Shaping an antibody Fv against 7,8-dihydroneopterin aldolase

Let's begin with the surface our antibody covers on bacterial 7,8-dihydroneopterin aldolase. On one side runs a helix bearing both polar and greasy side chains. Beside it lie strands where phenylalanines sit among glutamates, leading into the target's C-terminal tail. Every structure and outcome you will meet is a computed prediction, and none comes from an assay.

Here is the target: MGIITVSGIKLYAYHGCMQEEAKIGSDYEVDIMIESDLSKAAMSDNLKQTVDYVAVNKIVTEEMAIRSNLLEHVVQRIIAKLTNNHPEIVFMEVSVAKLNPPINGNVNRVVVTEFFEKPLDDLQ

And here is the starting Fv: VH: QVQLVQSGAEVKKPGSSVKVSCKASGGTFSNYPISWVRQAPGQGLEWMGRIMPRSGTTNYAQKFQGRVTITADKSTSTAYMELSSLRSEDTAVYYCARSKGVIKDDDYIETMYVWGQGTAVTVSS VL: DIQMTQSPSSLSASVGDRVTITCRASQSIYEFLSWYQQKPGKAPKLLIYAADNLESGVPSRFSGSGSGTDFTLTITSLQPEDFATYYCQQNLAKPYTFGQGTKVEIK

Backbone model:
Amino acid sequence: MGIITVSGIKLYAYHGCMQEEAKIGSDYEVDIMIESDLSKAAMSDNLKQTVDYVAVNKIVTEEMAIRSNLLEHVVQRIIAKLTNNHPEIVFMEVSVAKLNPPINGNVNRVVVTEFFEKPLDDLQ
Amino acid sequence: QVQLVQSGAEVKKPGSSVKVSCKASGGTFSNYPISWVRQAPGQGLEWMGRIMPRSGTTNYAQKFQGRVTITADKSTSTAYMELSSLRSEDTAVYYCARSKGVIKDDDYIETMYVWGQGTAVTVSS
Amino acid sequence: DIQMTQSPSSLSASVGDRVTITCRASQSIYEFLSWYQQKPGKAPKLLIYAADNLESGVPSRFSGSGSGTDFTLTITSLQPEDFATYYCQQNLAKPYTFGQGTKVEIK
């Protein structure tokens, strides 16, 4: 098993339901942890395409550039893109944080976190 | 084939707590979310929360926040839902369900594909 | 919370009929929608996931369509075992809310 953690990917993006969120945007931070099965069965066909921090950063940057009304949708797109392109991934945690959100009170960030776990029948 | 087997029916008094178990067999427990859904007599389905057994991360519907606790014991492949401060309107059948993730287009979508048989909980004075 | 509204609440139909049930979300849920069948005294059973994907073992007379806010479950030739209550559920944002249900009864 190989573990890759990519922390503090900082981006400017335009997610959210509000008109001003679409026009003004916000600062975002993305954190991703990936566990990969690097066994011969998982990697035999394409070792050059094994996920690394460059691939993670590229996909995160691309998906964050596509505006969504909900951060939940952005997280699910990131999970789908990474897992579809990198079948060796067996576990993933993705967090997308909107910094200084336009909500009542002094809230530093709003974070949506989701997990991917590969089904065991796919691992065998 | 994964199967979810729940604990038996319970009768409780208002103000007490109930803890329902959900045991998975025929598959690995830690790789799939377990959700809890209830159904009051003659009513529809109501999502209560879920747990990711590997990380222990939980999400609860706000209606139940502070009263529901969902836990998992990986060593026994069993999830638990505990509901406290019971009221008569908590009378329902409580289901556990195992989810899977599917990819469609560019989206990763969770769906509840295996359900336990349900646990009837009656809250009466 | 994302609200899910089903229509109709109930319907009466005969064996062989084509039945259509609709589900509307209070905001776009893209394709994050599941359909379930529940018979009296039984747990729900998954029929359709991701709006239009048929779950393994579900008869091909069931189909789903739609995206965004408007979704449809169709049964093309109703069979005796299809008399049940049907629920939609959004799977995008927690809580993963259900529709109120549609009861399909014998005419």

Numbering is sequential along each chain. Binder residues carry VH or VL, and all others belong to the target. At the outset, CDR-H3 and the VL loops face the helix around His73 and Gln76, CDR-H2 faces the strands around Phe115, and CDR-H1 meets the tail near Pro119. Each mutant is built on the best design so far and compared with it.

Mutant 1. The short version for VH Tyr32→Lys/VH Arg54→Trp: likely much worse binding. In CDR-H1, VH Tyr32 rests on target Pro119 and hydrogen-bonds to Asp121. In CDR-H2, VH Arg54 forms a salt bridge with Glu35 and lies against Phe91 and Glu117. The mutant cannot be placed reliably, so we have no new contacts to read. Tryptophan has no charge to offer Glu35, and lysine has no ring to lay on proline, so either could be responsible. We keep the starting design.

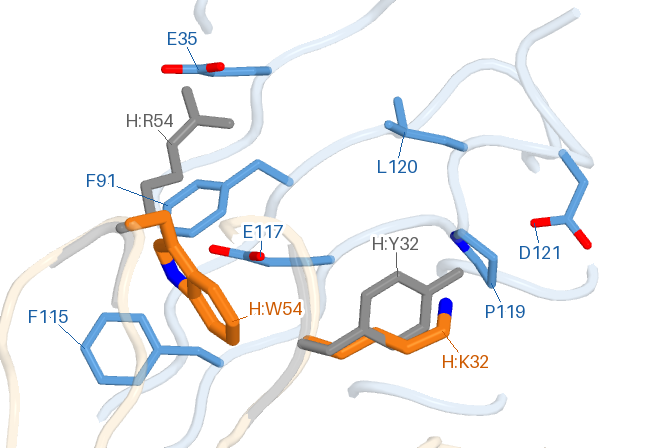
VH Arg54→Trp and VH Tyr32→Lys, overlaid on the earlier pose near target Glu35, Phe91, Pro119 and Asp121, with old side chains gray, new ones orange and target residues blue. These views use one predicted model apiece and draw its polar contacts as dashes; the text follows the consensus of the predictions, so the two can differ.

Mutant 2. We evaluate VL Gln27→Tyr/VL Tyr30→Arg, and this binder is predicted to bind far more weakly than the best design so far. Both positions are in CDR-L1, where VL Gln27 only grazes target Cys17 and Leu70, while VL Tyr30 leans on His73. Again no convincing pose emerges. Removing the ring beside His73 is a plausible cause, though extra bulk at VL 27 could also matter. Neither replacement stays.

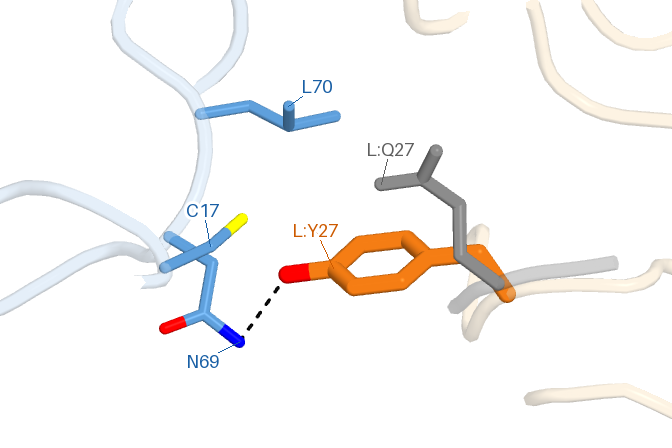
VL Gln27→Tyr beside target Cys17, Asn69 and Leu70.

Mutant 3. The modeled complex suggests that VH Asp107→Leu/VL Leu92→Ile tightens binding. At VH 107, in CDR-H3, a hydrogen bond to target His73 gives way to packing against His73 and Arg77. In CDR-L3, VL Ile92 touches Leu70, Glu72 and His73, just as leucine does. Nearby, VL Phe32 loses touch with His73, and VL Ala93 with Glu72. An uncharged side chain may suit the helix face better than aspartate, which is costly to strip of water, but we cannot separate the two replacements. Both go forward.

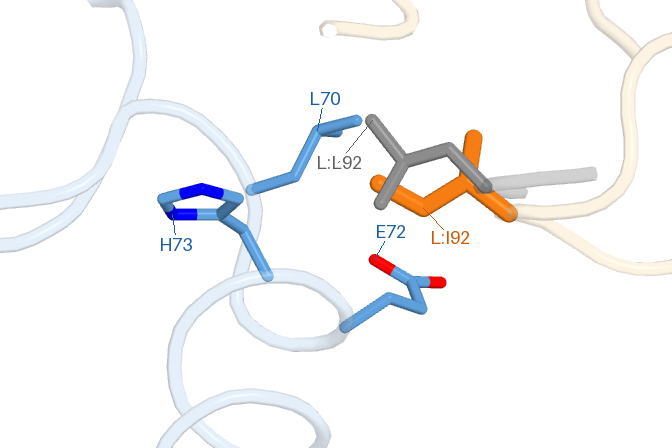
VL Leu92→Ile among target Leu70, Glu72 and His73.

Mutant 4. The complex with VL Phe32→His/VL Ala93→Arg is likely looser than that of the best design so far. At VL 32, in CDR-L1, histidine sits against target Gln76 as phenylalanine does. At VL 93, in CDR-L3, alanine scarcely reaches Glu72, whereas arginine lies along it and forms a salt bridge. These contacts don't explain the decline, and they remind us that a new ion pair guarantees nothing. We drop both replacements.

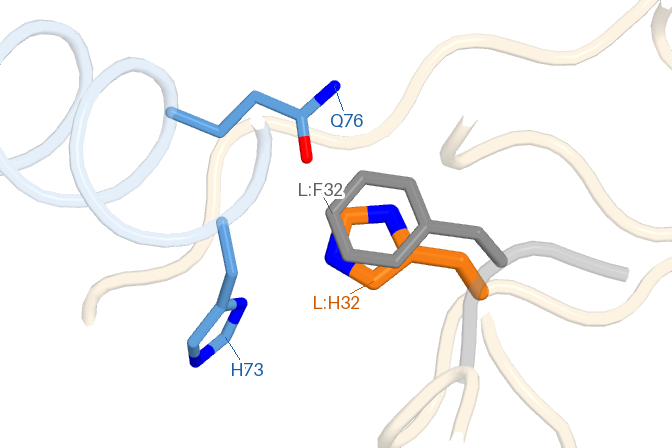
VL Phe32→His next to target His73 and Gln76.

Mutant 5. For VH Arg54→Asn/VH Tyr108→Leu/VL Ser28→Phe, predicted binding heads sharply downward. VH Tyr108, in CDR-H3, makes a backbone-to-backbone hydrogen bond with target Gln76 and nestles against Ile79, Ala80 and Phe116, so it touches both helix and strand. Leucine may be unable to span that space, and asparagine at VH 54 cannot keep the salt bridge to Glu35. VL Ser28, in CDR-L1, merely brushes Leu70. With no trustworthy pose for the mutant, these remain suspicions, and nothing is kept.

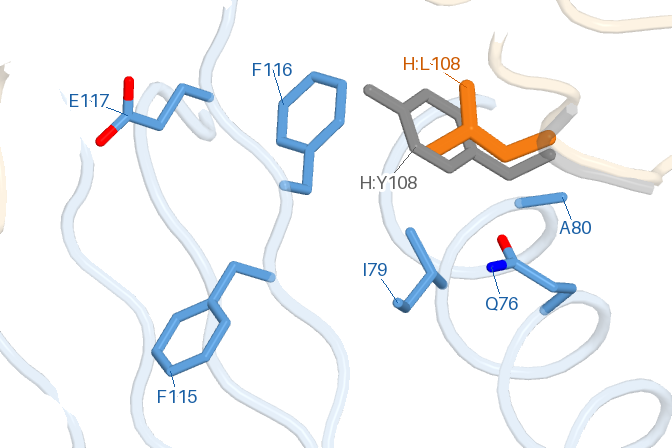
VH Tyr108→Leu among target Gln76, Ile79, Ala80 and Phe116.

Mutant 6. With VH Met52→Phe/VH Ile103→His in place, the binder appears in the model to outbind the best design so far. In CDR-H2, VH Phe52 keeps methionine's contact with target Phe115 and gives up the one with Glu117. In CDR-H3, VH His103 still rests on Ala80 and adds a hydrogen bond to Thr83, which isoleucine's side chain cannot make. That polar partner is an attractive explanation, though ring-against-ring contact at Phe115 may contribute. We carry both forward.

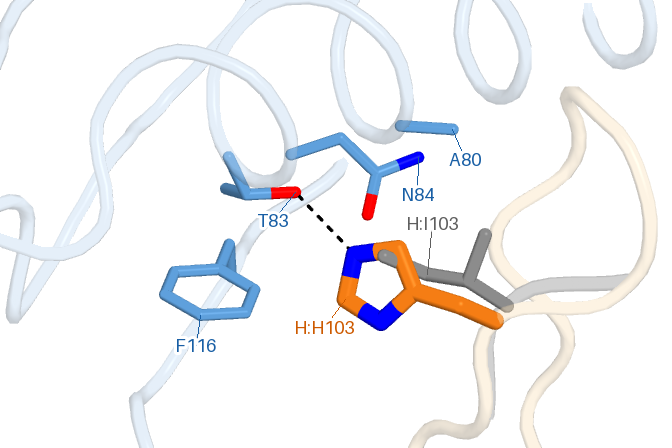
VH Ile103→His near target Ala80, Thr83, Asn84 and Phe116.

Mutant 7. In short, VH Gly26→Phe/VH Thr28→Ser/VH Arg98→Lys/VH Tyr108→His likely means worse binding. In CDR-H1, VH 26 has no lasting contact either way, and VH 28 stays on target Leu120. At the base of CDR-H3, VH 98 loses a faint contact with Asp122. VH His108 keeps the backbone bond to Gln76, adds another hydrogen bond to it and still touches Ile79 and Ala80, but no longer reaches Phe116. VH Tyr32 also loses a backbone hydrogen bond to Glu117. Perhaps the added polar contact cannot repay the lost aromatic packing. We set all four aside.

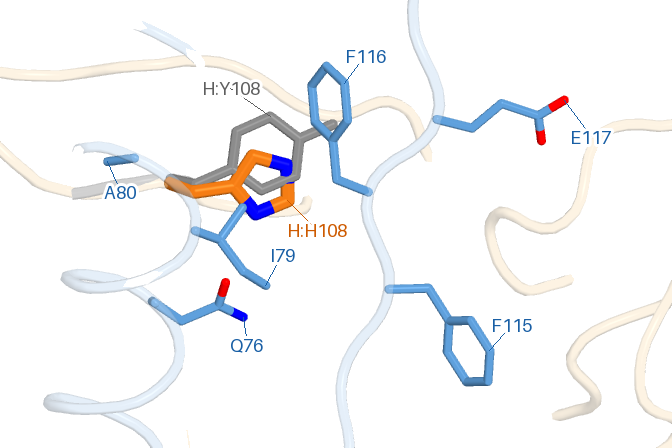
VH Tyr108→His with target Gln76, Ile79, Ala80 and Phe116.

Mutant 8. Next we evaluate VH Ser30→Thr/VH Ser55→Gly/VH Tyr108→Met/VL Tyr96→Trp, which is expected to bind far more weakly than the best design so far. The serines are marginal: VH Ser30 skims target Glu117, and VH Ser55 skims Phe91 and Phe115. The tyrosines do more, with VH Tyr108 spanning helix and strand and VL Tyr96, in CDR-L3, hydrogen-bonding to Glu114. The mutant finds no dependable pose. Losing either tyrosine could account for that, and the set is discarded.

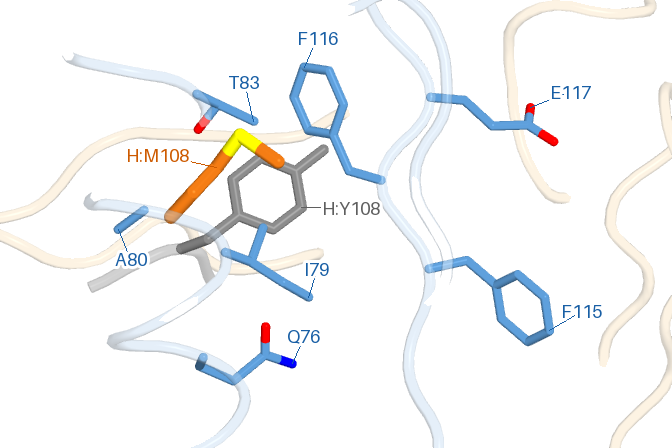
VH Tyr108→Met, overlaid on the earlier pose beside target Gln76, Ile79, Ala80 and Phe116.

Mutant 9. Modeling suggests that VH Tyr32→His/VH Glu110→Ile/VL Glu31→Leu loosens binding. VH Glu110, in CDR-H3, sits close to the like charge of target Glu114, and isoleucine removes that pairing and touches Phe116 and Pro119. VH His32 leaves Glu117 and Pro119 to hydrogen-bond with Asp121. VL 31 makes no lasting contact either way.

But the whole pose shifts. New hydrogen bonds join VH Asn31 to Leu120 and VH Ser55 to Glu117, and VH Asp106 meets Lys81. Meanwhile CDR-H2 loses the salt bridges from VH Arg50 to Glu114 and VH Arg54 to Glu35, along with VH Phe52's contact with Phe115. Those losses seem to outweigh the local gains, and we keep none of the replacements.

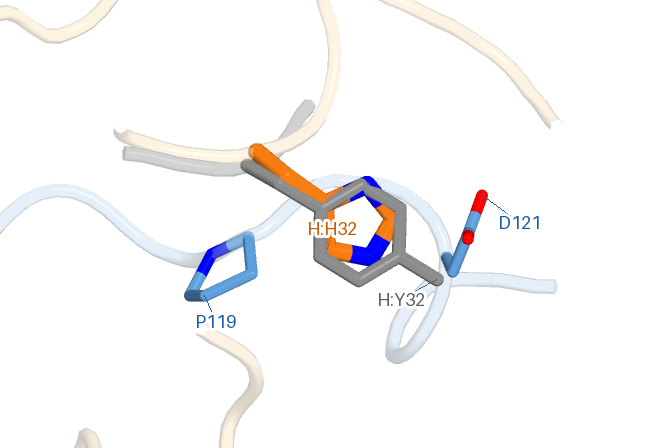
VH Tyr32→His near target Pro119 and Asp121, with the old binder laid onto the new pose.

Mutant 10. With VH Gly26→Ser/VH Phe52→Leu/VH Asp105→Ser/VL Ile92→Leu, the complex is likely much looser. VH 26 remains out of contact, VH 105 still just grazes target Asn84, and VH Leu52 touches Phe115 and Glu117. The losses center on the helix. VL Leu92 retains His73 but not Leu70 or Glu72, VH Leu107 comes off His73, and VH Tyr108 loses its backbone bond to Gln76. VL Tyr96 also releases Glu114. Since leucine at VL 92 reaches Leu70 and Glu72 in the starting design, I would not blame it alone. We reject the set.

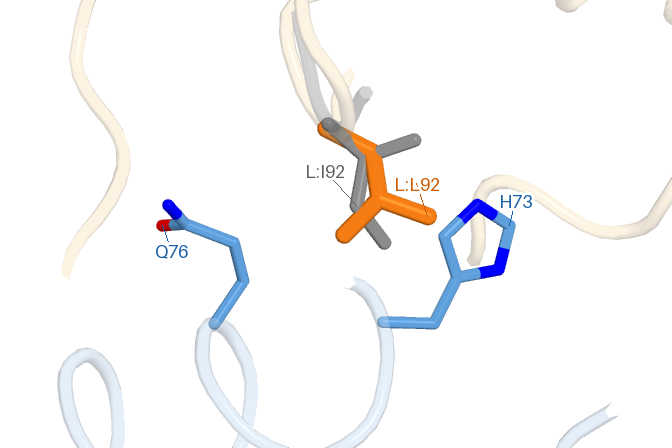
VL Ile92→Leu near target His73 and Gln76, with the old binder laid onto the new pose.

Mutant 11. For VH Gly27→Ala/VH Phe52→His/VH Arg54→Lys/VH Asp106→Asn, the predicted direction of binding is upward. VH His52 keeps a ring against target Phe115. VH Lys54 preserves the salt bridge to Glu35 and the contact with Phe91, giving up Glu117. VH 27 loses a glancing contact with Asp122, and VH Asn106 brushes Gln76, Arg77 and Ala80 just as aspartate does. The contacts don't account for the gain. Notice, though, that lysine keeps the positive charge that tryptophan and asparagine lack. All four go forward.

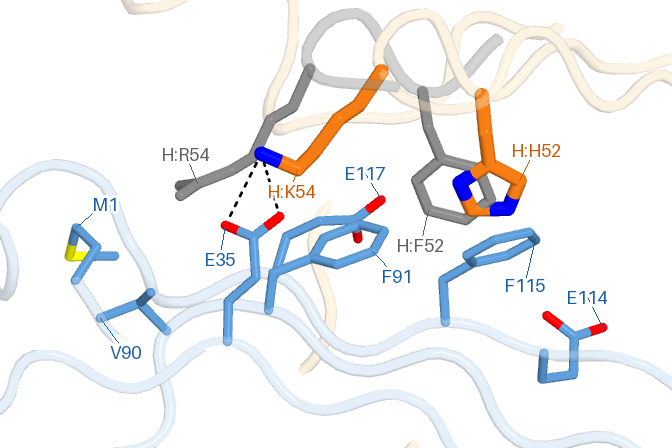
VH Arg54→Lys and VH Phe52→His facing target Glu35, Phe91, Phe115 and Glu117.

Mutant 12. Carrying VH Arg50→Lys/VH Tyr108→Asp/VL Phe32→Leu, the binder is predicted to fall far short of the best design so far. Each original residue has a job: VH Arg50 pairs with target Glu114, VL Phe32 rests on Gln76, and VH Tyr108 lies against Ile79, Ala80 and Phe116. No credible pose is found. A small, charged aspartate on that greasy patch is my leading suspect, although the other replacements may add to the damage. None is retained.

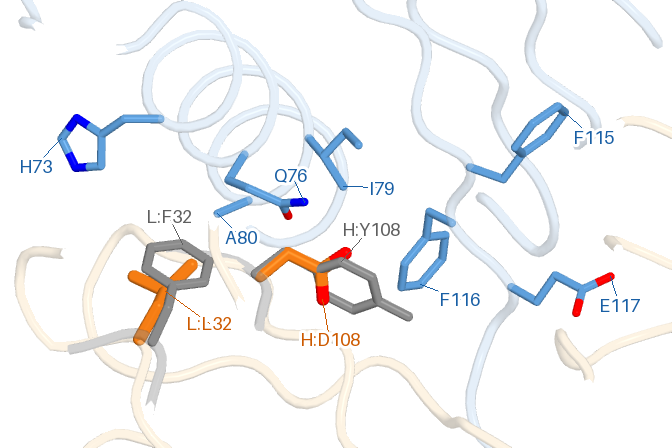
VH Tyr108→Asp and VL Phe32→Leu with target His73, Gln76, Ile79, Ala80 and Phe116.

Mutant 13. The short version for VH Gly26→Pro/VH Ala27→Val/VH Tyr32→Asn/VH His52→Tyr: likely far worse binding. VH 26 and 27 stay clear of the target. VH Asn32 still touches target Pro119 but lacks tyrosine's hydrogen bond to the Leu120 backbone, while VH Tyr52 keeps Phe115 and adds Glu117. Elsewhere, VH Asn31 gains a hydrogen bond to the Lys118 backbone, VH His103 meets Asn84, and VH Glu110 moves away from Glu114. Against that, VL Ile92 loses Glu72, and VH Tyr108 loses its backbone bond to Gln76, as in mutant 10. Proline and valine might reshape CDR-H1 and disturb the fit from a distance. We leave these behind.

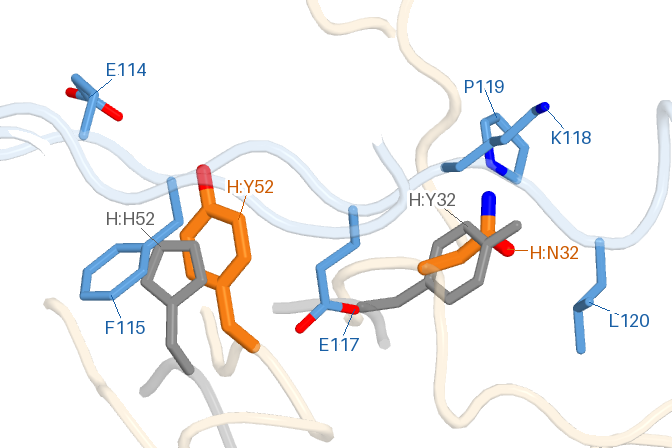
VH Tyr32→Asn and VH His52→Tyr near target Phe115, Glu117, Pro119 and Leu120.

Mutant 14. We evaluate VH Tyr32→Phe/VH Pro33→Tyr/VH Ser55→Arg, and this binder is computed to bind more strongly than the best design so far. VH Phe32 trades target Pro119 and Leu120 for Phe115 and Phe116. Where proline hardly reaches Glu117, VH Tyr33 lies on Phe115 and hydrogen-bonds to its backbone and to Glu114. VH Arg55 keeps serine's contact with Phe115, extends to Phe91 and forms a salt bridge with Glu93. VH His52 now reaches Phe91 too. Together they seem to match the strands' mixed chemistry, offering rings to the phenylalanines and donors or positive charge to the glutamates. We adopt all three.

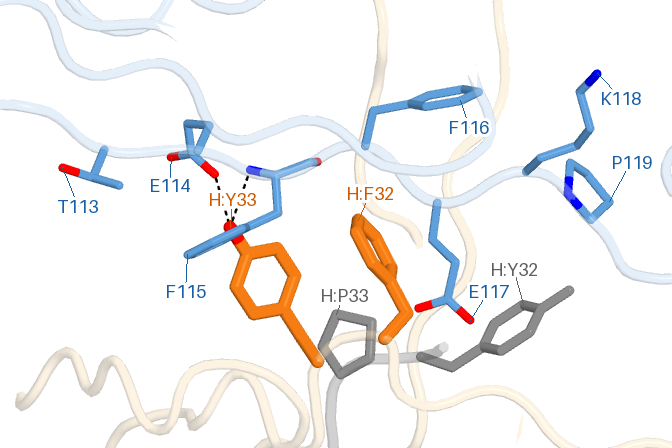
VH Tyr32→Phe and VH Pro33→Tyr along target Glu114, Phe115, Phe116 and Pro119.

Mutant 15. The modeled complex suggests that VH Thr28→Met/VH Leu107→Gln leaves binding about the same. VH Met28 has only a slight hold on target Leu120, where threonine sits snugly. VH Gln107 lies against His73 as leucine does and adds a hydrogen bond to it, while VL Phe32 regains contact with His73. Either both positions are tolerant or small gains and losses cancel. We stay with the design we have.

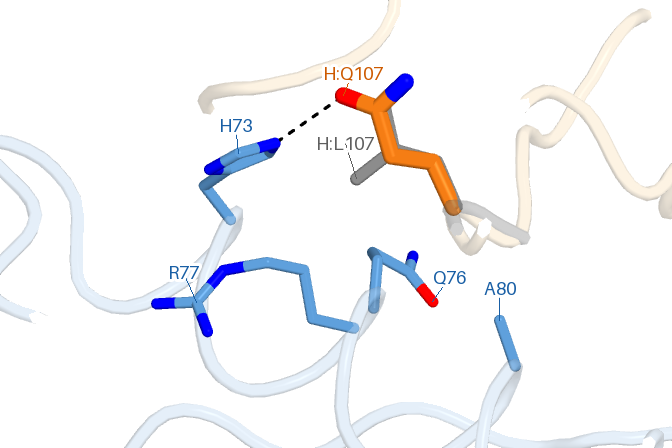
VH Leu107→Gln beside target His73, Gln76, Arg77 and Ala80.

The best design overall is therefore mutant 14, which accumulates the replacements from mutants 3, 6 and 11, with histidine superseding phenylalanine at VH 52. It is predicted to bind far better than the starting Fv, and its interface is modeled with confidence.

Here is its sequence: VH: QVQLVQSGAEVKKPGSSVKVSCKASGATFSNFYISWVRQAPGQGLEWMGRIHPKRGTTNYAQKFQGRVTITADKSTSTAYMELSSLRSEDTAVYYCARSKGVHKDNLYIETMYVWGQGTAVTVSS VL: DIQMTQSPSSLSASVGDRVTITCRASQSIYEFLSWYQQKPGKAPKLLIYAADNLESGVPSRFSGSGSGTDFTLTITSLQPEDFATYYCQQNIAKPYTFGQGTKVEIK

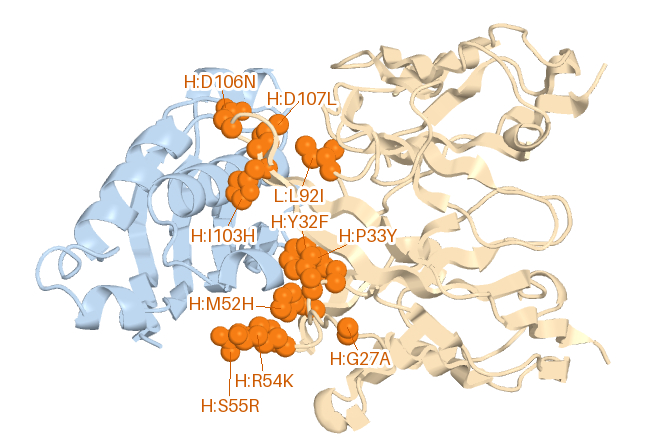
The whole final complex, with the target pale blue, the binder pale orange and side chains that differ from the start as orange spheres.

So what does this target want? Replacements always come in groups here, so the preferences are inferences. On the strands, the predictions favor rings at VH 32, 33 and 52 around target Phe115, with VH Tyr33 also supplying hydrogen bonds. They favor positive charges for the glutamates: VH Arg50 and VL Lys94 for Glu114, lysine or arginine at VH 54 for Glu35, and VH Arg55 for Glu93.

On the helix, they favor VH Tyr108, spanning Ile79, Ala80 and the neighboring strand's Phe116 with its backbone bonded to Gln76, and VH His103 reaching Thr83. His73 is covered by an uncharged leucine or glutamine at VH 107, with VL Tyr30 and VL Ile92, while VL Phe32 rests on Gln76.

The predictions argue against replacing VH Tyr108, neutralizing VH 54, putting lysine, histidine or asparagine at VH 32, or giving up VL Tyr30 or VL Phe32. Above all, they disfavor a new local contact that comes at the cost of the existing hold on either the helix or the strands.